Designing a minibinder against a Hymenobacter BLUF domain-containing protein

Target sequence: MRLFHLIYQSQALTAFTQPELVELLRKSWTYNLDHHVTGMLLHAPNGQFLQVLEGEEAAVHQLYHNRIAHDPRHEHLIVLSEGTSATQAFPDWCMSFRASPGLPAQPGYYAPTALYLRVSNLTRATPELKRLLLDFAMGYDDSALCESMIGSKR

Starting binder sequence: SERERRRRRRIRFNRQLIRPAAILMRHAERVIRESDDEDEREEARRNLRRAQRNYRIGRARLRRALAEQ

Folding the sequences together gives this model.
Amino acid sequence: MRLFHLIYQSQALTAFTQPELVELLRKSWTYNLDHHVTGMLLHAPNGQFLQVLEGEEAAVHQLYHNRIAHDPRHEHLIVLSEGTSATQAFPDWCMSFRASPGLPAQPGYYAPTALYLRVSNLTRATPELKRLLLDFAMGYDDSALCESMIGSKR
Amino acid sequence: SERERRRRRRIRFNRQLIRPAAILMRHAERVIRESDDEDEREEARRNLRRAQRNYRIGRARLRRALAEQ
Repeated sequence: MRLFHLIYQSQALTAFTQPELVELLRKSWTYNLDHHVTGMLLHAPNGQFLQVLEGEEAAVHQLYHNRIAHDPRHEHLIVLSEGTSATQAFPDWCMSFRASPGLPAQPGYYAPTALYLRVSNLTRATPELKRLLLDFAMGYDDSALCESMIGSKR
Repeated sequence: SERERRRRRRIRFNRQLIRPAAILMRHAERVIRESDDEDEREEARRNLRRAQRNYRIGRARLRRALAEQ
């Protein structure tokens, strides 16, 4: 079976509360487990989402086009990459977001500090895919690169 | 105000579109260069063009958002 991947970015319309993020984790983890979709969903405090999905092409497409793209809680969905993949990079599906200390252990959740080790151990992922995930999860902002292009137009 | 909050979100979104696009161009270039699978290389060429387009779109949208008074 050939794997299919899809990577997208989006923006939450309004800030998610922590209970909303926990519920999103629970529903997504359950759905993706049942449909054999692996990957990673990252949420940044500024409201942005980044997700990598892996699985059978029909399952990934159905998840993205029929469920994710119709969720009214986010906008500006941009597919960053999609297509056949020769190897599986993600052993399961998980989520990461900023949470209060002491969040009870939950299937599919990784605190941002624990996520570094998980991403580092994705031995079948390219260095670029790992960098993508870690840069997003750690809140990296590449504004210096972009501002050199815009700085003369105040 | 709601307008200014929306402007700030556009700026952040586009900055973070640009960086993932740059990273994914490098990813696609690596796959094109290193994969033994022609189908995988063709998908990577498609994804390279997508990343280049996203990079240009992100830069243009960021410039417009920063120029708003």

Every structure and every change in binding described here is a computed prediction, not a measurement.

1. Problem: What's the verdict on L66D in the starting binder, the first parent? Solution: Unfavourable, with much weaker predicted binding. Neither Leu66, late in the binder's second helix, nor its replacement makes steady contact with the target, so the interface offers no explanation. Leucine may help hold the binder's helices together, a job that suits a charged aspartate poorly. The parent stays.

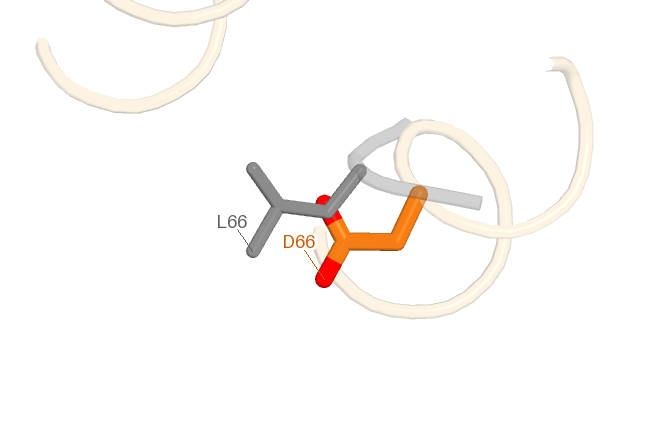
L66D, with the old binder laid onto the new pose and the old side chain gray, the new orange, and no target residue (blue in close-ups) near enough to draw. The close-ups each come from a single predicted structure, whose polar contacts are dashed; some don't hold up in repeat predictions, and the text doesn't count them.

2. Problem: True or false: compared with the parent, R15I/I23K changes predicted binding very little. Solution: False; it deteriorates sharply, and the parent stays. In the binder's first helix, Arg15 forms a salt bridge with target Glu147, while Ile23 rests against target Glu128, Arg131 and Leu132. The variant cannot be placed reliably on the target, so its contacts are unknown. Losing the bridge could hurt, as could putting a charge on a partly greasy surface.

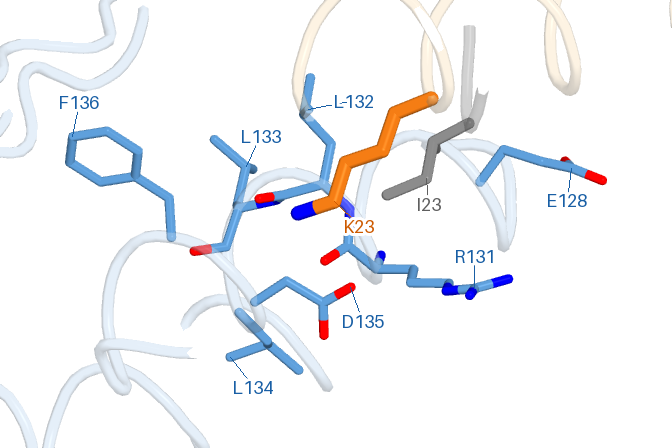
I23K, with the variant laid onto the earlier design's pose, beside target residues including Glu128, Arg131 and Leu132.

3. Problem: Would P20M/D39E likely compromise the binder's hold on the target? Solution: Unlikely; the hold is predicted to tighten, and this becomes the parent. Pro20, within the first helix, touches target Leu132, whereas Met20 also reaches Leu50, Leu80 and Asp135. Glu39, in the second helix, keeps aspartate's salt bridge to target Arg2. Backbone hydrogen bonds also appear, from binder Arg12 to target Gln48 and binder Phe13 to target Gln9. Removing a helix-straining proline may help, though neither substitution is tested alone.

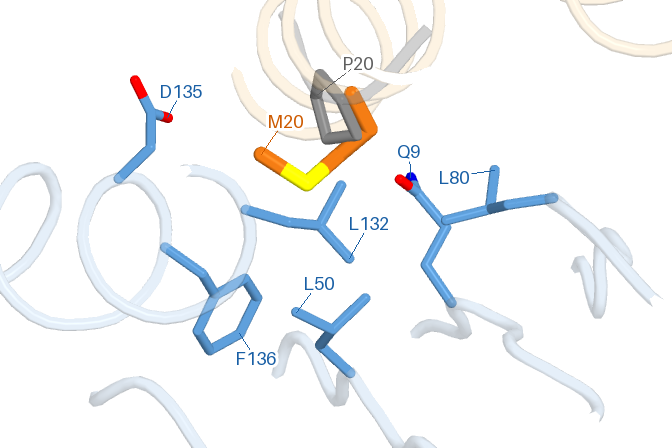
P20M among target residues including Leu50, Leu80, Leu132 and Asp135.

4. Problem: I only have budget for variants predicted to improve binding. Does L17V/I23L qualify? Solution: It doesn't; predicted binding falls steeply, and the parent stays. Shortening the binder's Leu17 to valine keeps target Ile78 but loses Gln9. Binder Leu23 retains target Arg131 and Leu132 but gives up isoleucine's contacts with Glu128 and Asp135. Both replacements are hydrophobic, so shape seems to matter along the first helix, although either could be responsible.

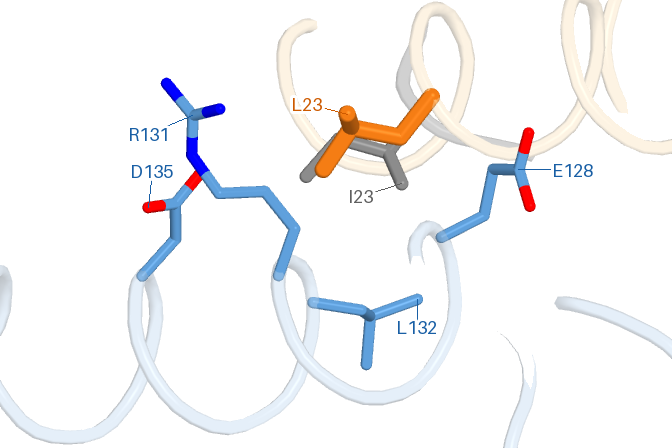
I23L beside target Glu128, Arg131, Leu132 and Asp135.

5. Problem: What's the verdict on F13H/N47K? Solution: Unfavourable, with weaker predicted binding, so the parent stays. The binder's Phe13 spreads across target Gln9, Ser10, Gln11, His76 and Ile78. The smaller, polar histidine adds a hydrogen bond to Gln9 but covers only Gln9 and His76. In the second helix, Asn47 lies against target Ser81 and hydrogen-bonds to the Glu82 backbone, whereas lysine merely grazes His5 and Ser81. Either loss on the target's strands could explain the decline.

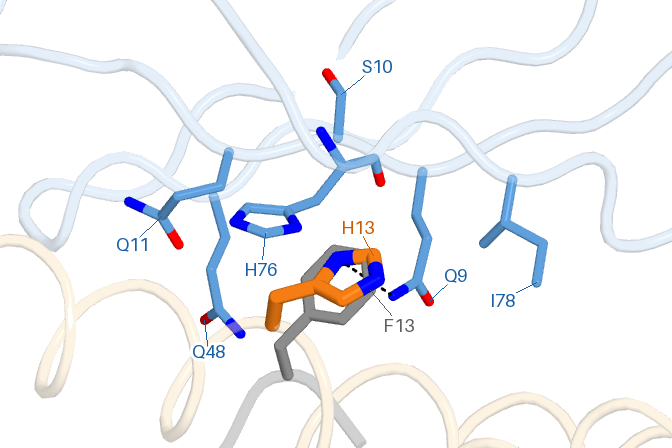
F13H with target Gln9, Ser10, Gln11, Gln48, His76 and Ile78.

6. Problem: True or false: compared with the parent, M20A changes predicted binding very little. Solution: False; it improves, and Ala20 is carried forward. Methionine's contacts with target Leu50, Leu80, Leu132 and Asp135 give way to light brushes with Gln9, Leu80 and Leu132, so added contact cannot explain the gain. Alanine favours helices and may fit with less crowding. This suggests that any benefit at this position in round 3 comes from removing proline rather than adding bulk.

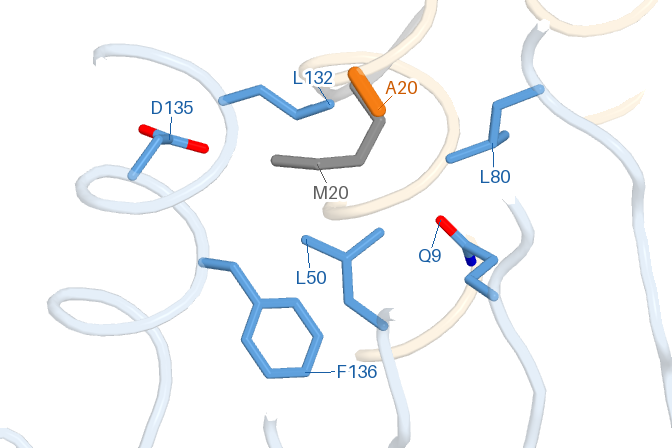
M20A near target residues including Gln9, Leu50, Leu80 and Leu132.

7. Problem: Would H27L likely compromise the binder's hold? Solution: Unlikely; the predicted hold stays about the same, and the parent is kept. His27, in the first helix, leans on target Thr126 and Glu128 and hydrogen-bonds to the latter. Leucine touches the same residues but cannot form that bond. The bond appears dispensable, perhaps because water can satisfy the glutamate just as well.

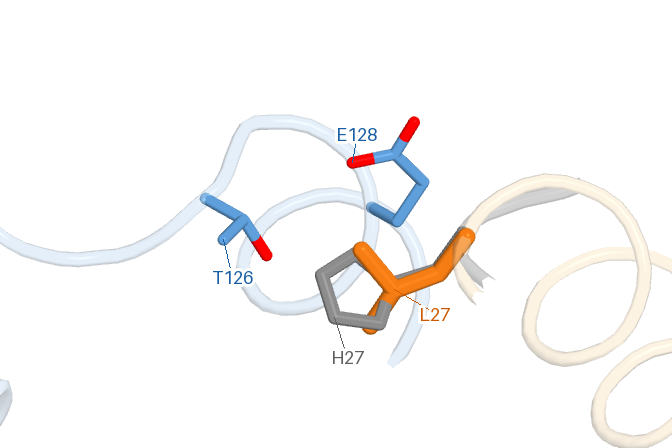
H27L beside target Thr126 and Glu128.

8. Problem: My budget covers only predicted improvements. Does Q16N/H27N qualify? Solution: It doesn't; predicted binding is flat, and the parent stays. The binder's Gln16 touches target Gln48 and Phe136, while the shorter asparagine loses Phe136 and gains a hydrogen bond to Gln48. Binder Asn27 still touches target Glu128 but hydrogen-bonds to Thr126 instead. These look like even trades, and position 27 again seems tolerant.

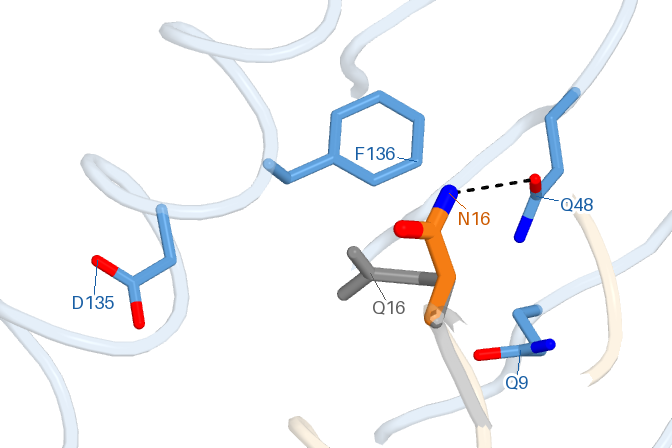
Q16N with target Gln9, Gln48, Asp135 and Phe136.

9. Problem: What's the verdict on A51S? Solution: Neutral. Predicted binding is essentially unchanged, and the parent stays. Ala51, in the binder's second helix, has no lasting contact with the target, and serine only skims target Leu80. A leucine side chain offers the new hydroxyl no hydrogen-bond partner, so there is probably little to gain.

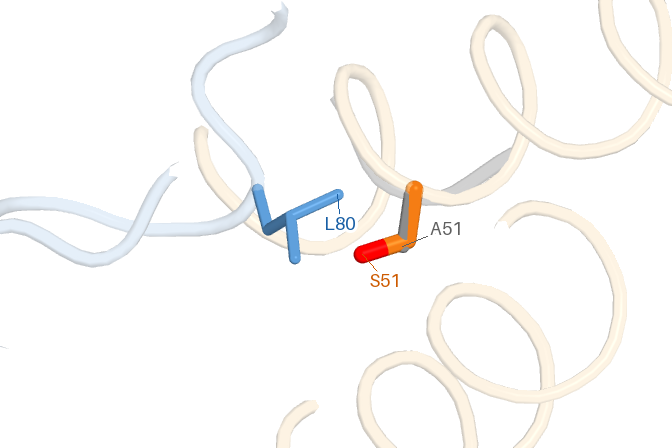
A51S near target Leu80.

10. Problem: True or false: compared with the parent, R12G/E43D changes predicted binding very little. Solution: False; it improves, and both substitutions enter the parent. The binder's Arg12 only grazes target Asn46 and Gln48, whereas Gly12 makes a backbone hydrogen bond to Gln48. In the second helix, Asp43 keeps glutamate's contact with target Gly83 and its bond to the Thr84 backbone, and adds a hydrogen bond to Thr84. Binder Arg9 and Arg26 also meet target Gln11 and Glu128, respectively. Smaller residues may allow closer seating, but the credit cannot be divided.

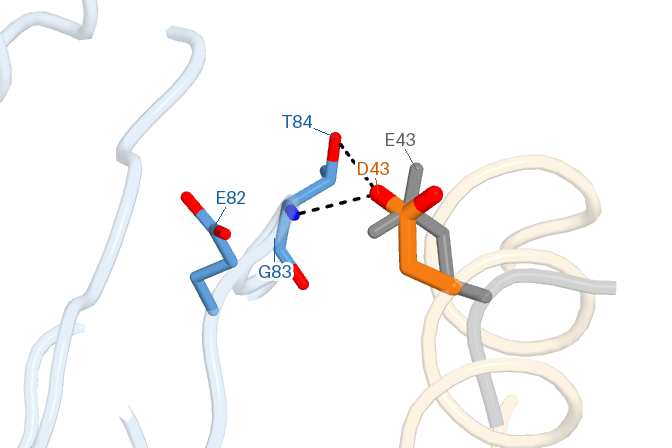
E43D beside target Glu82, Gly83 and Thr84.

11. Problem: Would F13L/D43L likely compromise the binder's hold? Solution: Yes, the hold is predicted to weaken, and the parent stays. Of the broad patch under the binder's Phe13, leucine keeps only target His76, and the backbone bond to Gln9 disappears. Binder Leu43 touches target Thr84 but cannot reproduce aspartate's hydrogen bonds. Leucine seems a poor stand-in for a flat ring, a polar anchor, or both.

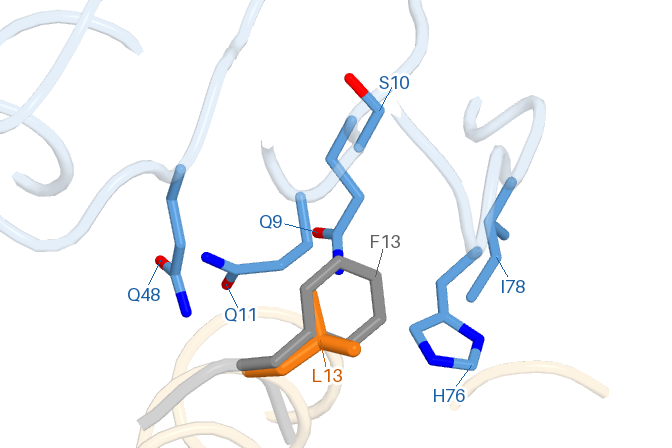
F13L with target Gln9, Ser10, Gln11, Gln48, His76 and Ile78.

12. Problem: I can only fund variants predicted to bind better. Does R8H/R26E qualify? Solution: It doesn't; predicted binding is level, and the parent stays. Early in the binder's first helix, Arg8 has no stable partner, while histidine reaches target Met149. Binder Arg26 lies against target Glu128. Glutamate there forms a salt bridge with target Arg131 but also sits near the like charge of Glu128, so attraction and repulsion may cancel.

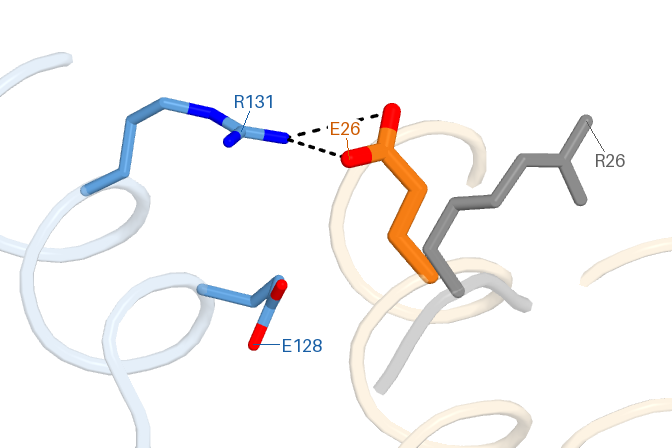
R26E with target Glu128 and Arg131.

13. Problem: What's the verdict on N47M/N54A? Solution: Unfavourable, with far weaker predicted binding, so the parent stays. The binder's Asn47 hydrogen-bonds to target Ser81 and the Glu82 backbone; methionine loses these bonds and rests on target His5 instead. Binder Asn54 only brushes target Ile78, Val79 and Leu80, and alanine still brushes Ile78 and Leu80. Position 47 is thus the likelier cause, since a strand's polar groups suit a short amide, but it is not isolated.

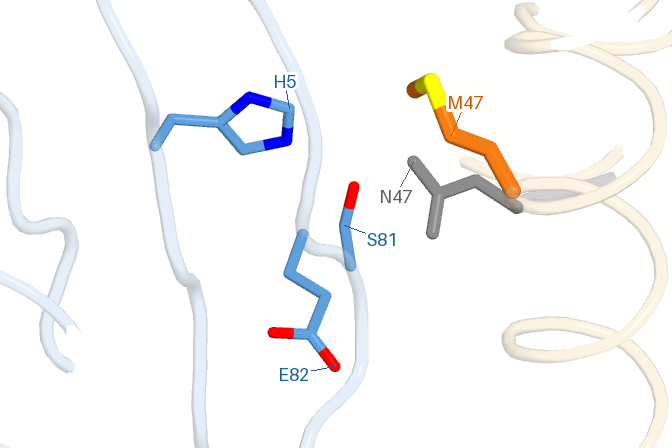
N47M with target His5, Ser81 and Glu82.

14. Problem: True or false: compared with the parent, R46L/R50K changes predicted binding very little. Solution: True, and the parent is kept. In the binder's second helix, Arg46 makes only glancing contact with target Glu82, and leucine makes none that lasts. Binder Arg50 lies along target Val79 and Leu80 and forms a salt bridge with Glu82, while lysine retains only Leu80. The bridge apparently adds little, as is common for charge pairs exposed to water.

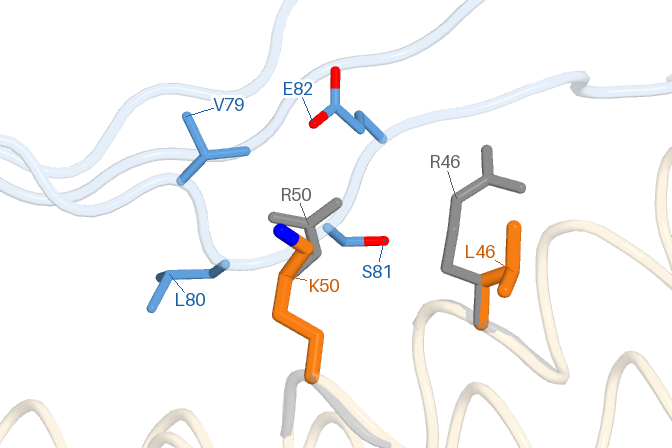
R50K and R46L near target Val79, Leu80, Ser81 and Glu82.

15. Problem: Would E40K/N47A likely compromise the binder's hold? Solution: Yes, a looser hold is predicted, and the parent stays. The binder's Glu40 runs along target Thr84, Ser85 and Ala86 and hydrogen-bonds to the Ala86 backbone. Lys40 loses steady contact with the target, as does Ala47. The charge reversal may contribute, but every variant lacking Asn47 has fared worse, which again points to its bonds with target Ser81 and Glu82.

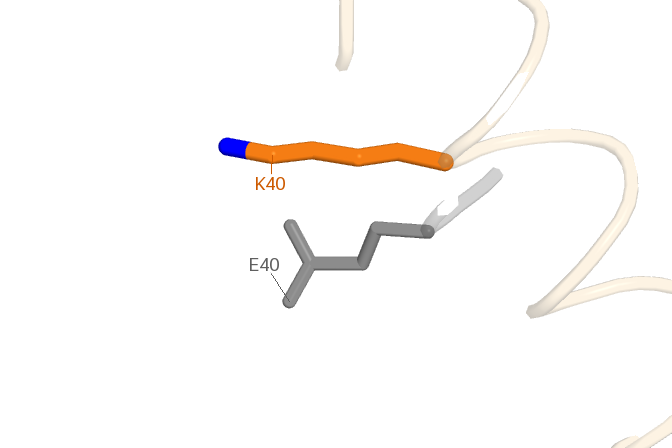
E40K, with the old binder laid onto the new pose and no target residue near enough to draw.

16. Problem: With budget only for predicted gains, does E39T/N54L qualify? Solution: It doesn't; predicted binding is flat, and the parent stays. Binder Thr39 still touches target Thr84 but lacks glutamate's hydrogen bond to it and the salt bridge to target Arg2. Binder Leu54 settles against target Ile78 and Leu80, which asparagine only skims. Better hydrophobic contact may offset the polar losses, or neither may matter much.

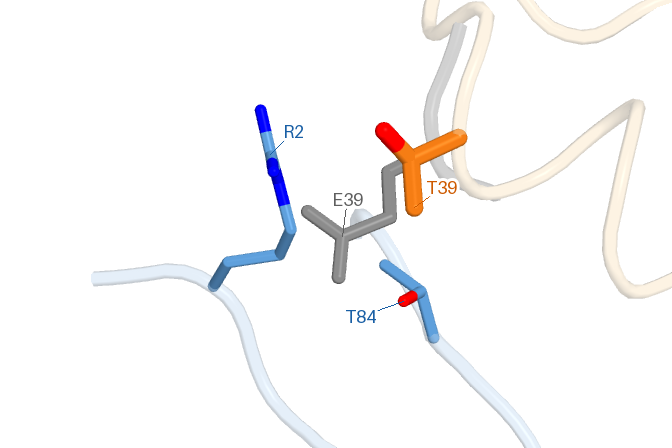
E39T with target Arg2 and Thr84.

17. Problem: What's the verdict on E39Q/E40L? Solution: Neutral. Predicted binding hardly moves, and the parent stays. Uncharged Gln39 on the binder loses the bridge to target Arg2 and only grazes Thr84. Binder Leu40 forfeits the bond to the target's Ala86 backbone but still covers Thr84, Ser85 and Ala86. Neither negative charge seems essential, and staying against this surface, which Lys40 does not, may be enough.

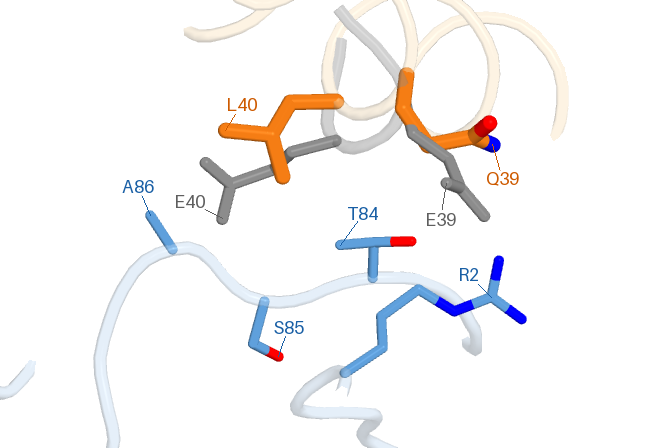
E40L and E39Q with target Arg2, Thr84, Ser85 and Ala86.

18. Problem: True or false: compared with the parent, R30H changes predicted binding very little. Solution: True, and the parent is kept. Arg30, late in the binder's first helix, touches target Thr126, Pro127 and Glu128 and forms a salt bridge with Glu128. Histidine loses Pro127 and exchanges the bridge for a hydrogen bond. At the start of this target helix, one polar partner seems about as good as the other.

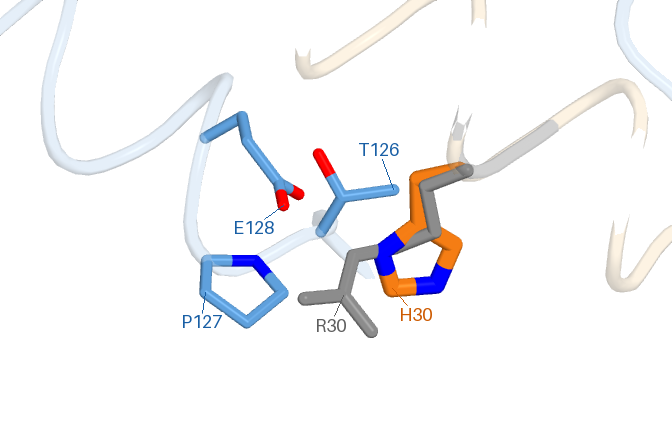
R30H beside target Thr126, Pro127 and Glu128.

19. Problem: Would Q16D/D43E likely compromise the binder's hold? Solution: Yes, the predicted hold weakens, and the parent stays. Binder Asp16 keeps glutamine's contact with target Phe136 and hydrogen-bonds to Gln48, while binder Glu43 preserves the bonds to target Thr84. These contacts do not explain the decline. Elsewhere, binder Leu17 and Leu24 lose target Gln9 and Leu132, respectively. Since neutral Asn16 is tolerated, charge there may be costly; restoring the longer Glu43 may also undo part of round 10's gain.

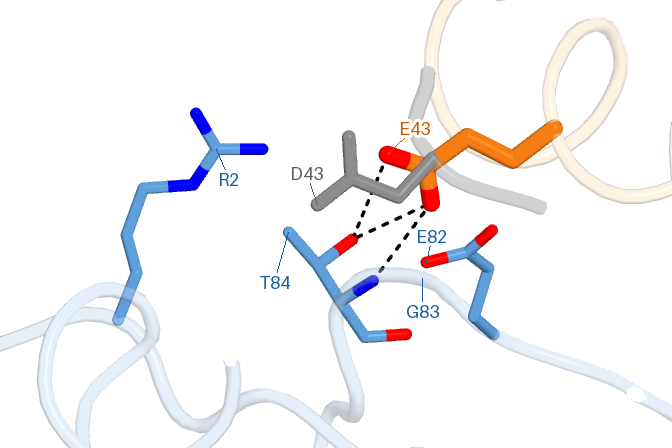
D43E with target Arg2, Glu82, Gly83 and Thr84.

The best design is the one from round 10, which carries R12G/P20A/D39E/E43D. It is predicted to bind far better than the starting binder, with a confidently modelled interface.

Final binder sequence: SERERRRRRRIGFNRQLIRAAAILMRHAERVIRESDDEEEREDARRNLRRAQRNYRIGRARLRRALAEQ

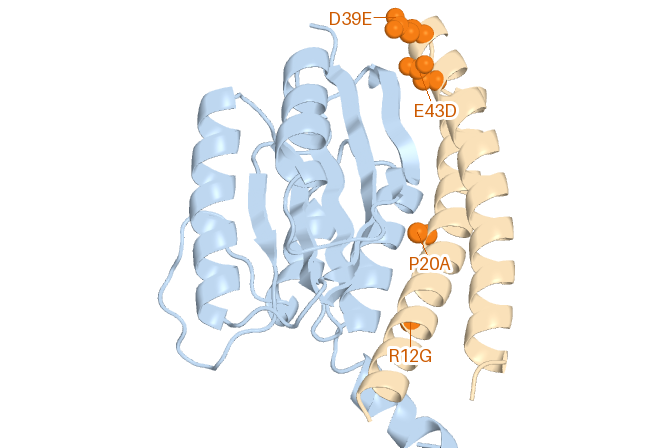
The final complex, with the target pale blue, the binder pale orange and the side chains that differ from the start as orange spheres.

The predictions favour a first helix that fits the target closely by shape. It carries a broad aromatic ring, Phe13, over target Gln9, Ser10, Gln11, His76 and Ile78, with Leu17 against target Gln9 and Ile78, and branched Ile23 against the target helix around Leu132. Position 20 does best with a small, helix-friendly alanine, and Gly12 allows a backbone bond to target Gln48. On the second helix, the predictions favour short polar side chains facing the target's strand: Asp43 for Thr84, and Asn47 for Ser81 and the Glu82 backbone. Apart from Ala20, these preferences rest on paired substitutions and are less certain individually.

Binder positions 26, 27, 30, 39, 46, 50 and 51 tolerate the replacements tried without a predicted gain, so polishing their salt bridges and hydrogen bonds looks unrewarding. The predictions argue against replacing Phe13, Ile23 or Asn47, and more tentatively against shortening Leu17, an acid at 16 or a lysine at 40. They also argue against an aspartate in place of Leu66, which lies away from the target but may support the binder's own fold.